Substitutions in a minibinder against an AP lyase

The target was a DNA-(apurinic or apyrimidinic site) lyase from Actinomycetota.

Target sequence: MPEGHVIHRAARLHSARFGGETVRAWSPQGRFSEGAARVDGTVLERAEARGKHLFYTWSSGDILHVHLGLFGKFKIFATDPPEPSEATRLAIAASTGTLYLAGATIVELIDPDSREAVEARLGPDPLAPRPGDAERFATLLSRRSVAIGSALLDQRAIAGVGNVYRAELLFLAGIDPATPAKVVDEAQSEALWELAREHLAVGERSGRIVTVDPDEVGADSRTSLRRAERLYVYHRDGEGCRRCGTEISRGELGGRGIWWCSRCQS

Starting binder sequence: SDLFLYIPEDLKIKLGLIISGIYTFGFSKDEEKLFKELKEVLEEIKNKDVKEEIVEEVYFVAKDEEFKKRLLEVIK

In silico complex, binder last:
Amino acid sequence: MPEGHVIHRAARLHSARFGGETVRAWSPQGRFSEGAARVDGTVLERAEARGKHLFYTWSSGDILHVHLGLFGKFKIFATDPPEPSEATRLAIAASTGTLYLAGATIVELIDPDSREAVEARLGPDPLAPRPGDAERFATLLSRRSVAIGSALLDQRAIAGVGNVYRAELLFLAGIDPATPAKVVDEAQSEALWELAREHLAVGERSGRIVTVDPDEVGADSRTSLRRAERLYVYHRDGEGCRRCGTEISRGELGGRGIWWCSRCQS
Amino acid sequence: SDLFLYIPEDLKIKLGLIISGIYTFGFSKDEEKLFKELKEVLEEIKNKDVKEEIVEEVYFVAKDEEFKKRLLEVIK
């Protein structure tokens, strides 16, 4: 599942490759042909991320809103792009390369008011922080009686955290996922915010979620971690906790699976 | 992150189309067709965790409360 780290990485990389470029745009599958035609022959000014949402600003004044969901995928080709599949919702081509977008839940053109409305519903974004966001996050948690594990999935409380990061961040913070959010004190909220800032930034730089400290598994660096070594708890139920050996627990919070170490997160 | 590694690419493409359609149509006349297609695809998926993640994504995008109720019954 793409979480905020991949979305922010896409925004940065797409701005770098296509920013300032005139594009050809079309919809190979046809379900976005009218929208593609509006931006065809115009300049992509920039791509920006807020939580799990992408916004592409075009010289036409249009804003392309993308939400990848579970199956959304970008493919980028510097040269000689293959024929786009029939599932490709949007293709753009510039002198700097070609991008195909398939499988995304949302691909639509919106106006600035609609963009503002989307952004207004989002909590603080660890990858686009503003002054006071740590305090705002703590305040938002203090008002929630639901479990912290449920609150961290709520994009109104924190933007860009999904099911993998909620489990990993709660492990790193030593917080029981069933703890009511309002009981999580200010110091714990601040620590959780700083862990989100740190680990989502690592994910943005690498393009994948890696929360494990390499030293704890005898690896030289995060890049040398094998796939099975990258996470502390997520989908590791039945395995031993990397820090204490206790069997990783599994449950459900906020309608989704959650994993934790009962000893480390007591 | 690796939960979907073993799902065939054509199945991922089909799921993406179904989920995008559910978002786009909401209360549309095509909703019953999309629900039937989703149910058929989910029957091809044996891993319960994969099914739960897909159902959660559909629940996120669906706007109709009756559709959401039917969806939760599929994963029983």

All structures and binding outcomes here were predicted by computation, not measured.

The first design changed Ser20 to Asp in the binder's first helix, where the serine hydrogen-bonded to the target's Arg89. It was predicted to bind worse, and the starting sequence remained the working design. The calculation found no reliable placement for the variant, so although a carboxylate might seem a natural partner for arginine, there were no contacts to explain the result.

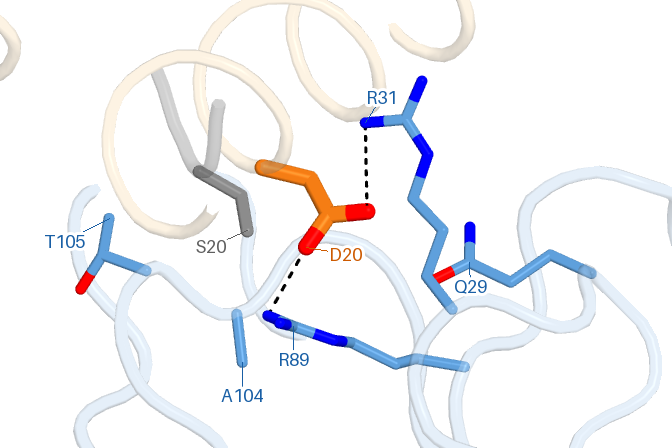
Ser20 to Asp near Arg31, Arg89 and Thr105, with the old side chain gray, the new one orange and target residues blue. Only one of the repeated predictions is pictured each time, with dashes for its possible hydrogen bonds; the description keeps to bonds found in a majority of the models.

Next came Val61 to Phe in the third helix, where the valine rested against the target's Thr105. Predicted binding was improved, and this became the working design. The ring reached the target's His67, Gly69 and Ile106 as well as Thr105, probably covering surface that valine was too short to reach. The binder's Glu53 also gained a salt bridge to the target's Arg256.

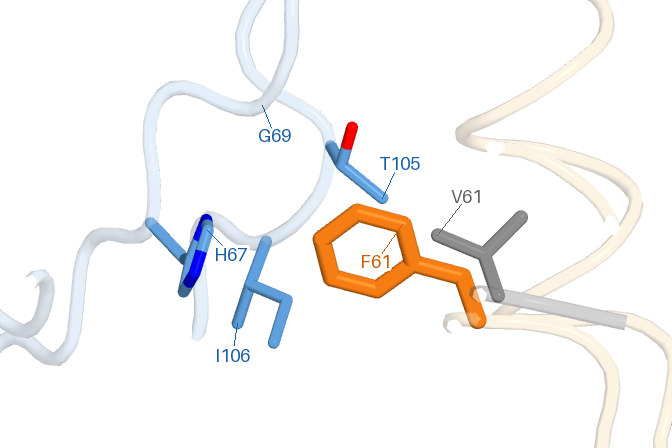
Val61 to Phe, with target residues His67, Gly69, Thr105 and Ile106.

Back in the first helix, the substitution was Leu17 to Tyr. The leucine lay against the target's Arg31. The calculation favored the change, and it was kept. Tyrosine packed against both Gln29 and Arg31 of the target, and a backbone hydrogen bond formed with Arg31. A broad ring with a polar edge may suit these long polar neighbors better than leucine does.

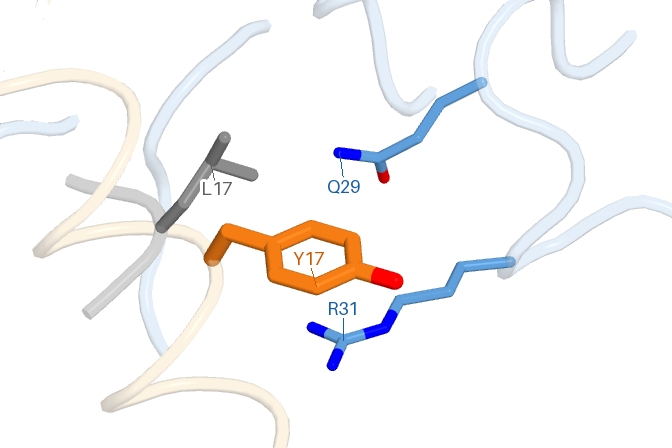
Leu17 to Tyr beside the target's Gln29 and Arg31.

The following design changed Ser20 to Glu. At this stage the serine hydrogen-bonded to the target's Arg89 and to the backbone of Thr105, which it also packed against. Predicted binding was reduced, so serine stayed. Glutamate formed salt bridges with the target's Arg31 and Arg89 and a hydrogen bond with Gln29, but gave up its hold on Thr105. Together with the aspartate result, this suggested that a small hydroxyl fitted here better than an acid.

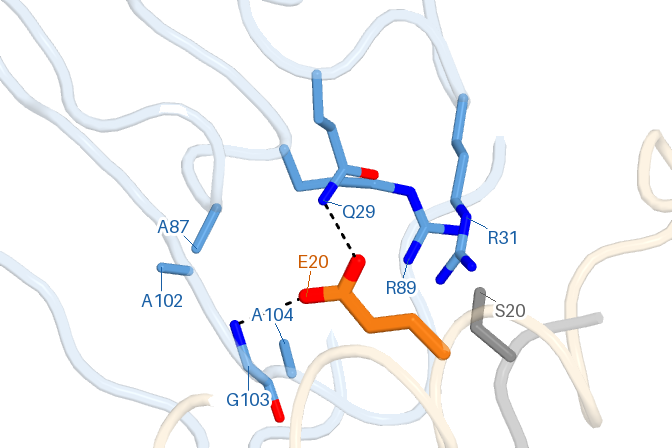
Ser20 to Glu, with target residues including Gln29, Arg31 and Arg89.

Ile13 to Phe replaced a first-helix residue that only grazed the target's Ala87. This design was predicted to bind better and took over as the working design. Phenylalanine packed against the target's Lys73, Ala87 and Ala102, apparently filling a spot lined by small methyl groups and the hydrocarbon stem of a lysine. Elsewhere, the binder's Leu5 met the target's Arg227, and its Glu9 paired with the target's Lys75.

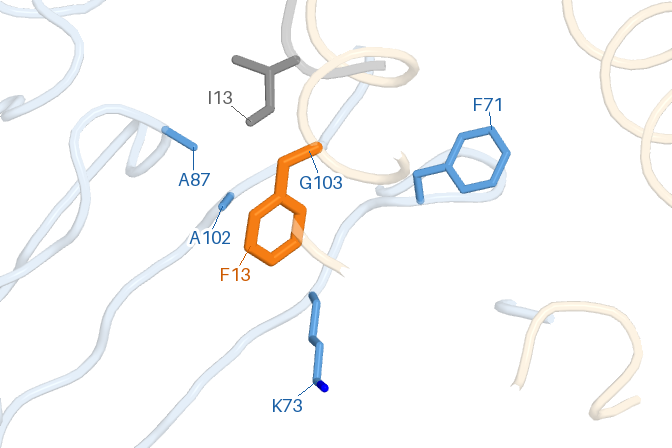
Ile13 to Phe among target residues including Lys73, Ala87 and Ala102.

Four substitutions then came together: Leu3 to Tyr, Phe4 to Trp, Asp49 to Ser and Phe61 to Lys. In the binder's opening loop, Leu3 touched the target's His235, and Phe4 touched Met1, Leu70 and Phe71. In the third helix, Asp49 lay against the target's His235 and formed a salt bridge with Arg250, while Phe61 covered Gly69 and Thr105. The combination was strongly disfavored by the calculation and was dropped. No dependable complex emerged. Losing a salt bridge or replacing a packed ring with a charge could each have been costly, but no single substitution could be blamed.

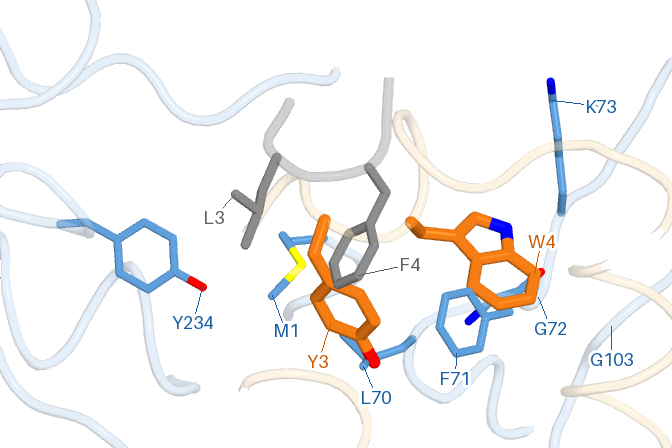
Phe4 to Trp and Leu3 to Tyr, laid onto the earlier design's pose near the target's Met1, Leu70 and Phe71.

Another design combined Asp2 to Asn, Phe4 to Asn, Glu53 to Asp and Ile54 to Thr. Asp2 touched the target's Arg227 and paired with Arg230, and Phe4 still sat against Met1, Leu70 and Phe71. In the third helix, Glu53 hydrogen-bonded to the target's Tyr234 and His235 and paired with Arg256, while Ile54 packed against Phe71. Predicted binding was greatly reduced, and the working design stood. Again the binder could not be placed with confidence. Making two hydrophobic neighbors of the target's Phe71 polar was a plausible cause, though the other changes may have contributed.

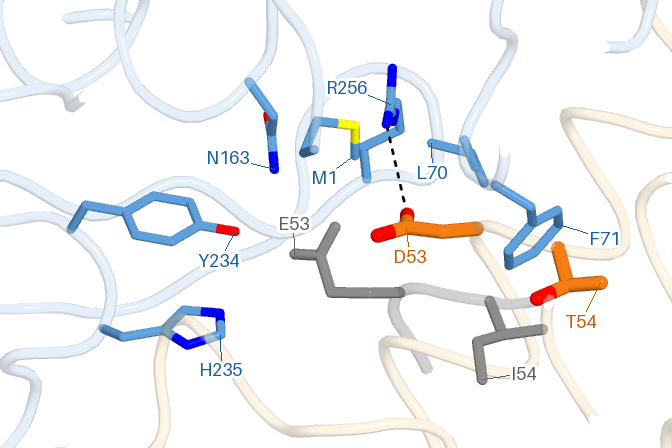
Glu53 to Asp and Ile54 to Thr, with target residues including Phe71, Tyr234, His235 and Arg256.

Glu57 to Gln took the charge off a third-helix residue that packed against the target's Leu70, hydrogen-bonded to its backbone and formed a salt bridge with Arg256. The design was predicted to bind worse and was set aside. Glutamine kept the Leu70 contacts and touched the target's Gly69, but the salt bridge was gone, and the binder's Leu3 and Asp49 no longer packed against the target's His235. The charge probably helped to seat this helix.

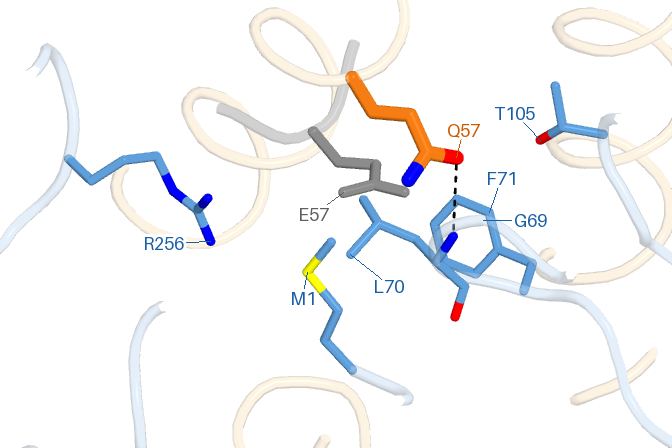
Glu57 to Gln near the target's Gly69, Leu70 and Arg256.

The next design carried Tyr17 to Glu, Asp49 to Glu, Glu53 to Ala and Tyr59 to Arg. Tyr17 lay against the target's Gln29 and Arg31, hydrogen-bonding to the latter. Asp49 contacted the target's His235 and Arg250, Glu53 contacted Tyr234, His235 and Arg256, and Tyr59 had no lasting contact with the target. This set was favored by the calculation, and all four were carried forward.

Glu17 formed salt bridges with the target's Arg31 and Arg89 and a hydrogen bond with Gln29. The longer Glu49 kept the Arg250 salt bridge, hydrogen-bonded to His235 and reached Trp259. Ala53 only brushed the target, and Arg59 made no steady contact. The new acids may have outweighed the lost Glu53 contacts, though none of the four could be credited alone. The gain came even as the binder's Glu52 lost its salt bridge to the target's Arg250 and sat near the like-charged Glu252.

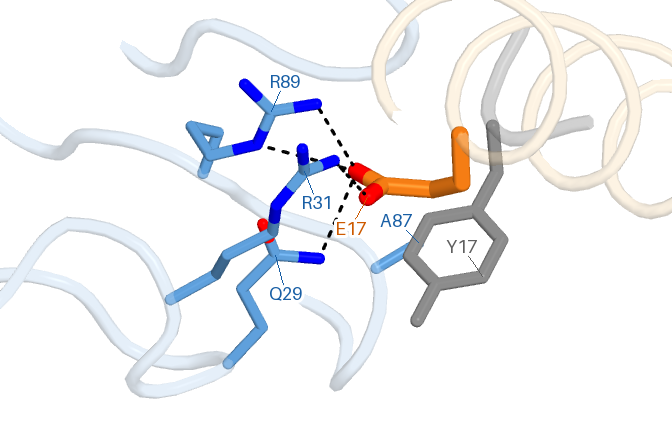
Tyr17 to Glu, with the target's Gln29, Arg31, Ala87 and Arg89.

Tyr23 to Phe removed just a hydroxyl from a first-helix residue that packed against the target's Ile106 and hydrogen-bonded to Glu108. The design was predicted to bind far worse, so tyrosine was retained. The calculation gave no trustworthy arrangement of the complex. Since phenylalanine preserves the ring, the hydrogen bond to Glu108 was the likeliest missing piece.

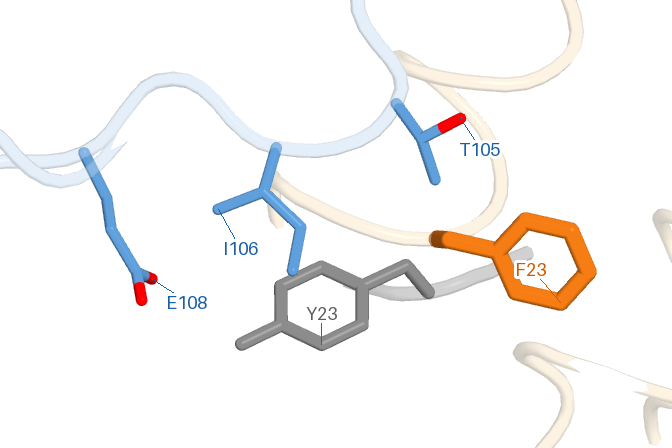
Tyr23 to Phe beside the target's Thr105, Ile106 and Glu108.

In the same helix, Gly16 to Asn added a side chain where the glycine lightly touched the target's Phe71, Gly103 and Ala104. The calculation strongly disfavored it, and glycine stayed. No convincing bound position was found. The helix probably passed too close to the target here to leave room for asparagine.

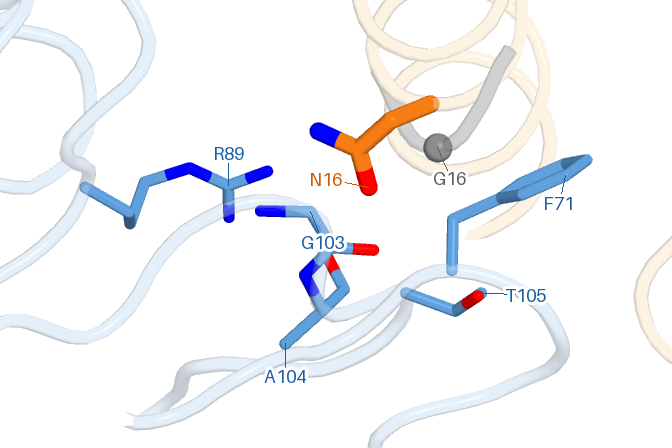
Gly16 to Asn, with target residues including Phe71, Gly103 and Ala104.

Ser20 to Glu was then tried in the current working design, where the serine hydrogen-bonded to the target's Arg31 and still held Thr105 through packing and a backbone hydrogen bond. Predicted binding was sharply reduced, and the substitution was discarded. This time there was no reliable model of the complex. Besides possibly losing Thr105, a glutamate here may have competed with the binder's Glu17 for the same two arginines.

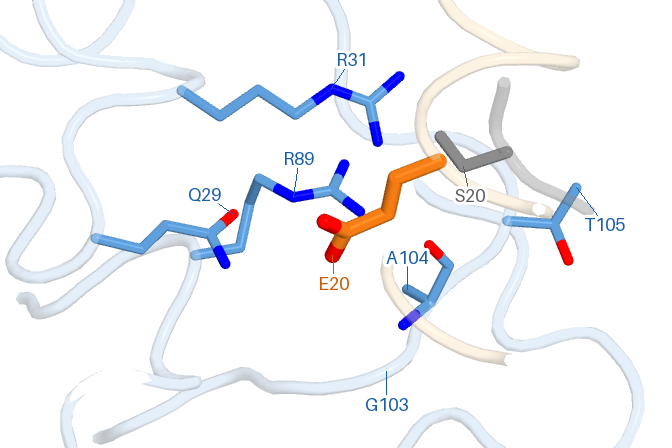
Ser20 to Glu, laid onto the earlier design's pose near the target's Arg31, Arg89 and Thr105.

Phe4 to Trp, on its own, enlarged the loop residue that sat against the target's Met1, Leu70 and Phe71. It was predicted to bind worse, leaving phenylalanine in place. Tryptophan touched the same three residues, but the binder's Asp2 lost its salt bridge to the target's Arg227, and its Glu49 stopped packing against His235 and Trp259. The bulkier ring may have nudged the binder away from those partners.

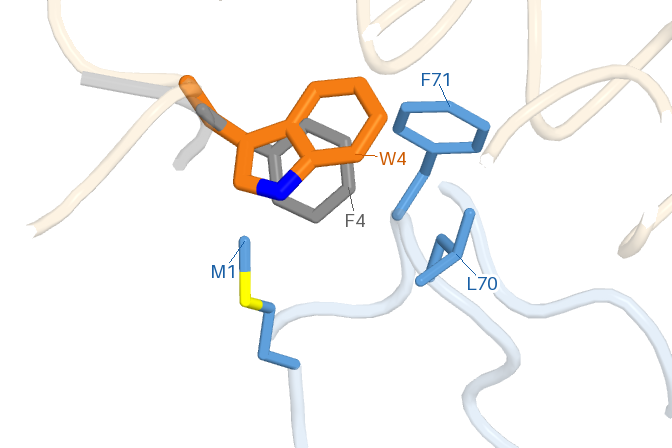
Phe4 to Trp against the target's Met1, Leu70 and Phe71.

A further design brought together Leu15 to Ile, Glu49 to Tyr, Glu52 to Gln and Glu57 to Tyr. Leu15, in the first helix, packed against the target's Phe71. In the third helix, Glu49 engaged the target's His235, Arg250 and Trp259, Glu52 sat near Glu252, and Glu57 contacted Gly69 and Leu70. Predicted binding was much reduced, and none of these was adopted. With no credible placement to inspect, the cause stayed uncertain, but putting bulky rings in place of two well-connected acids may have outweighed any relief of repulsion at position 52.

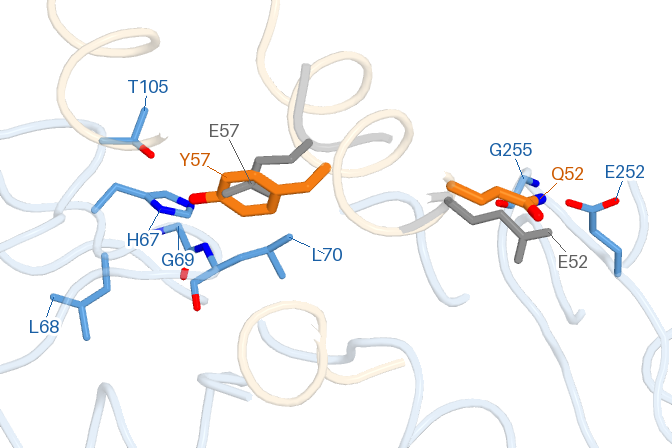
Glu57 to Tyr and Glu52 to Gln, laid onto the earlier design's pose near the target's Gly69, Leu70 and Glu252.

The best design overall therefore carried Phe13, Glu17, Glu49, Ala53, Arg59 and Phe61. It was predicted to bind far better than the starting binder, with a confidently modelled interface.

Final binder sequence: SDLFLYIPEDLKFKLGEIISGIYTFGFSKDEEKLFKELKEVLEEIKNKEVKEAIVEEVRFFAKDEEFKKRLLEVIK

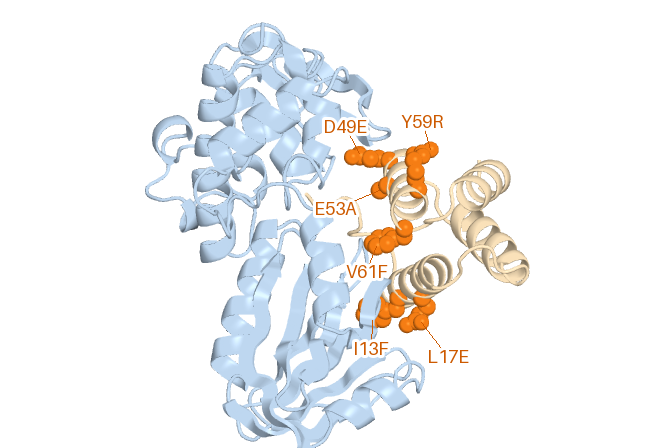
The whole final complex, with the target pale blue, the binder pale orange and side chains that differ from the start as orange spheres.

Taken together, the predictions favored hydrophobic packing around the target's Phe71, supplied by the binder's Phe4, Leu15, Ile19, Ile54 and the stem of Lys12. They also favored aromatic rings at binder positions 13, against the target's Lys73, Ala87 and Ala102, and 61, against His67, Gly69, Thr105 and Ile106. Acids faced the target's basic residues, with Asp2 at Arg227, Glu9 at Lys73 and Lys75, Glu17 at Arg31 and Arg89, and Glu49 at Arg250, although none of these pairings was tested in isolation.

The calculation preferred glycine at binder position 16, serine at 20 against the target's Thr105, a tyrosine hydroxyl at 23 for Glu108, and glutamate at 57 beside Leu70. The changes it suggested avoiding were added bulk at 4 or 16, loss of the hydroxyl at 23 or the charge at 57, and an acid at 20, even one able to form new salt bridges.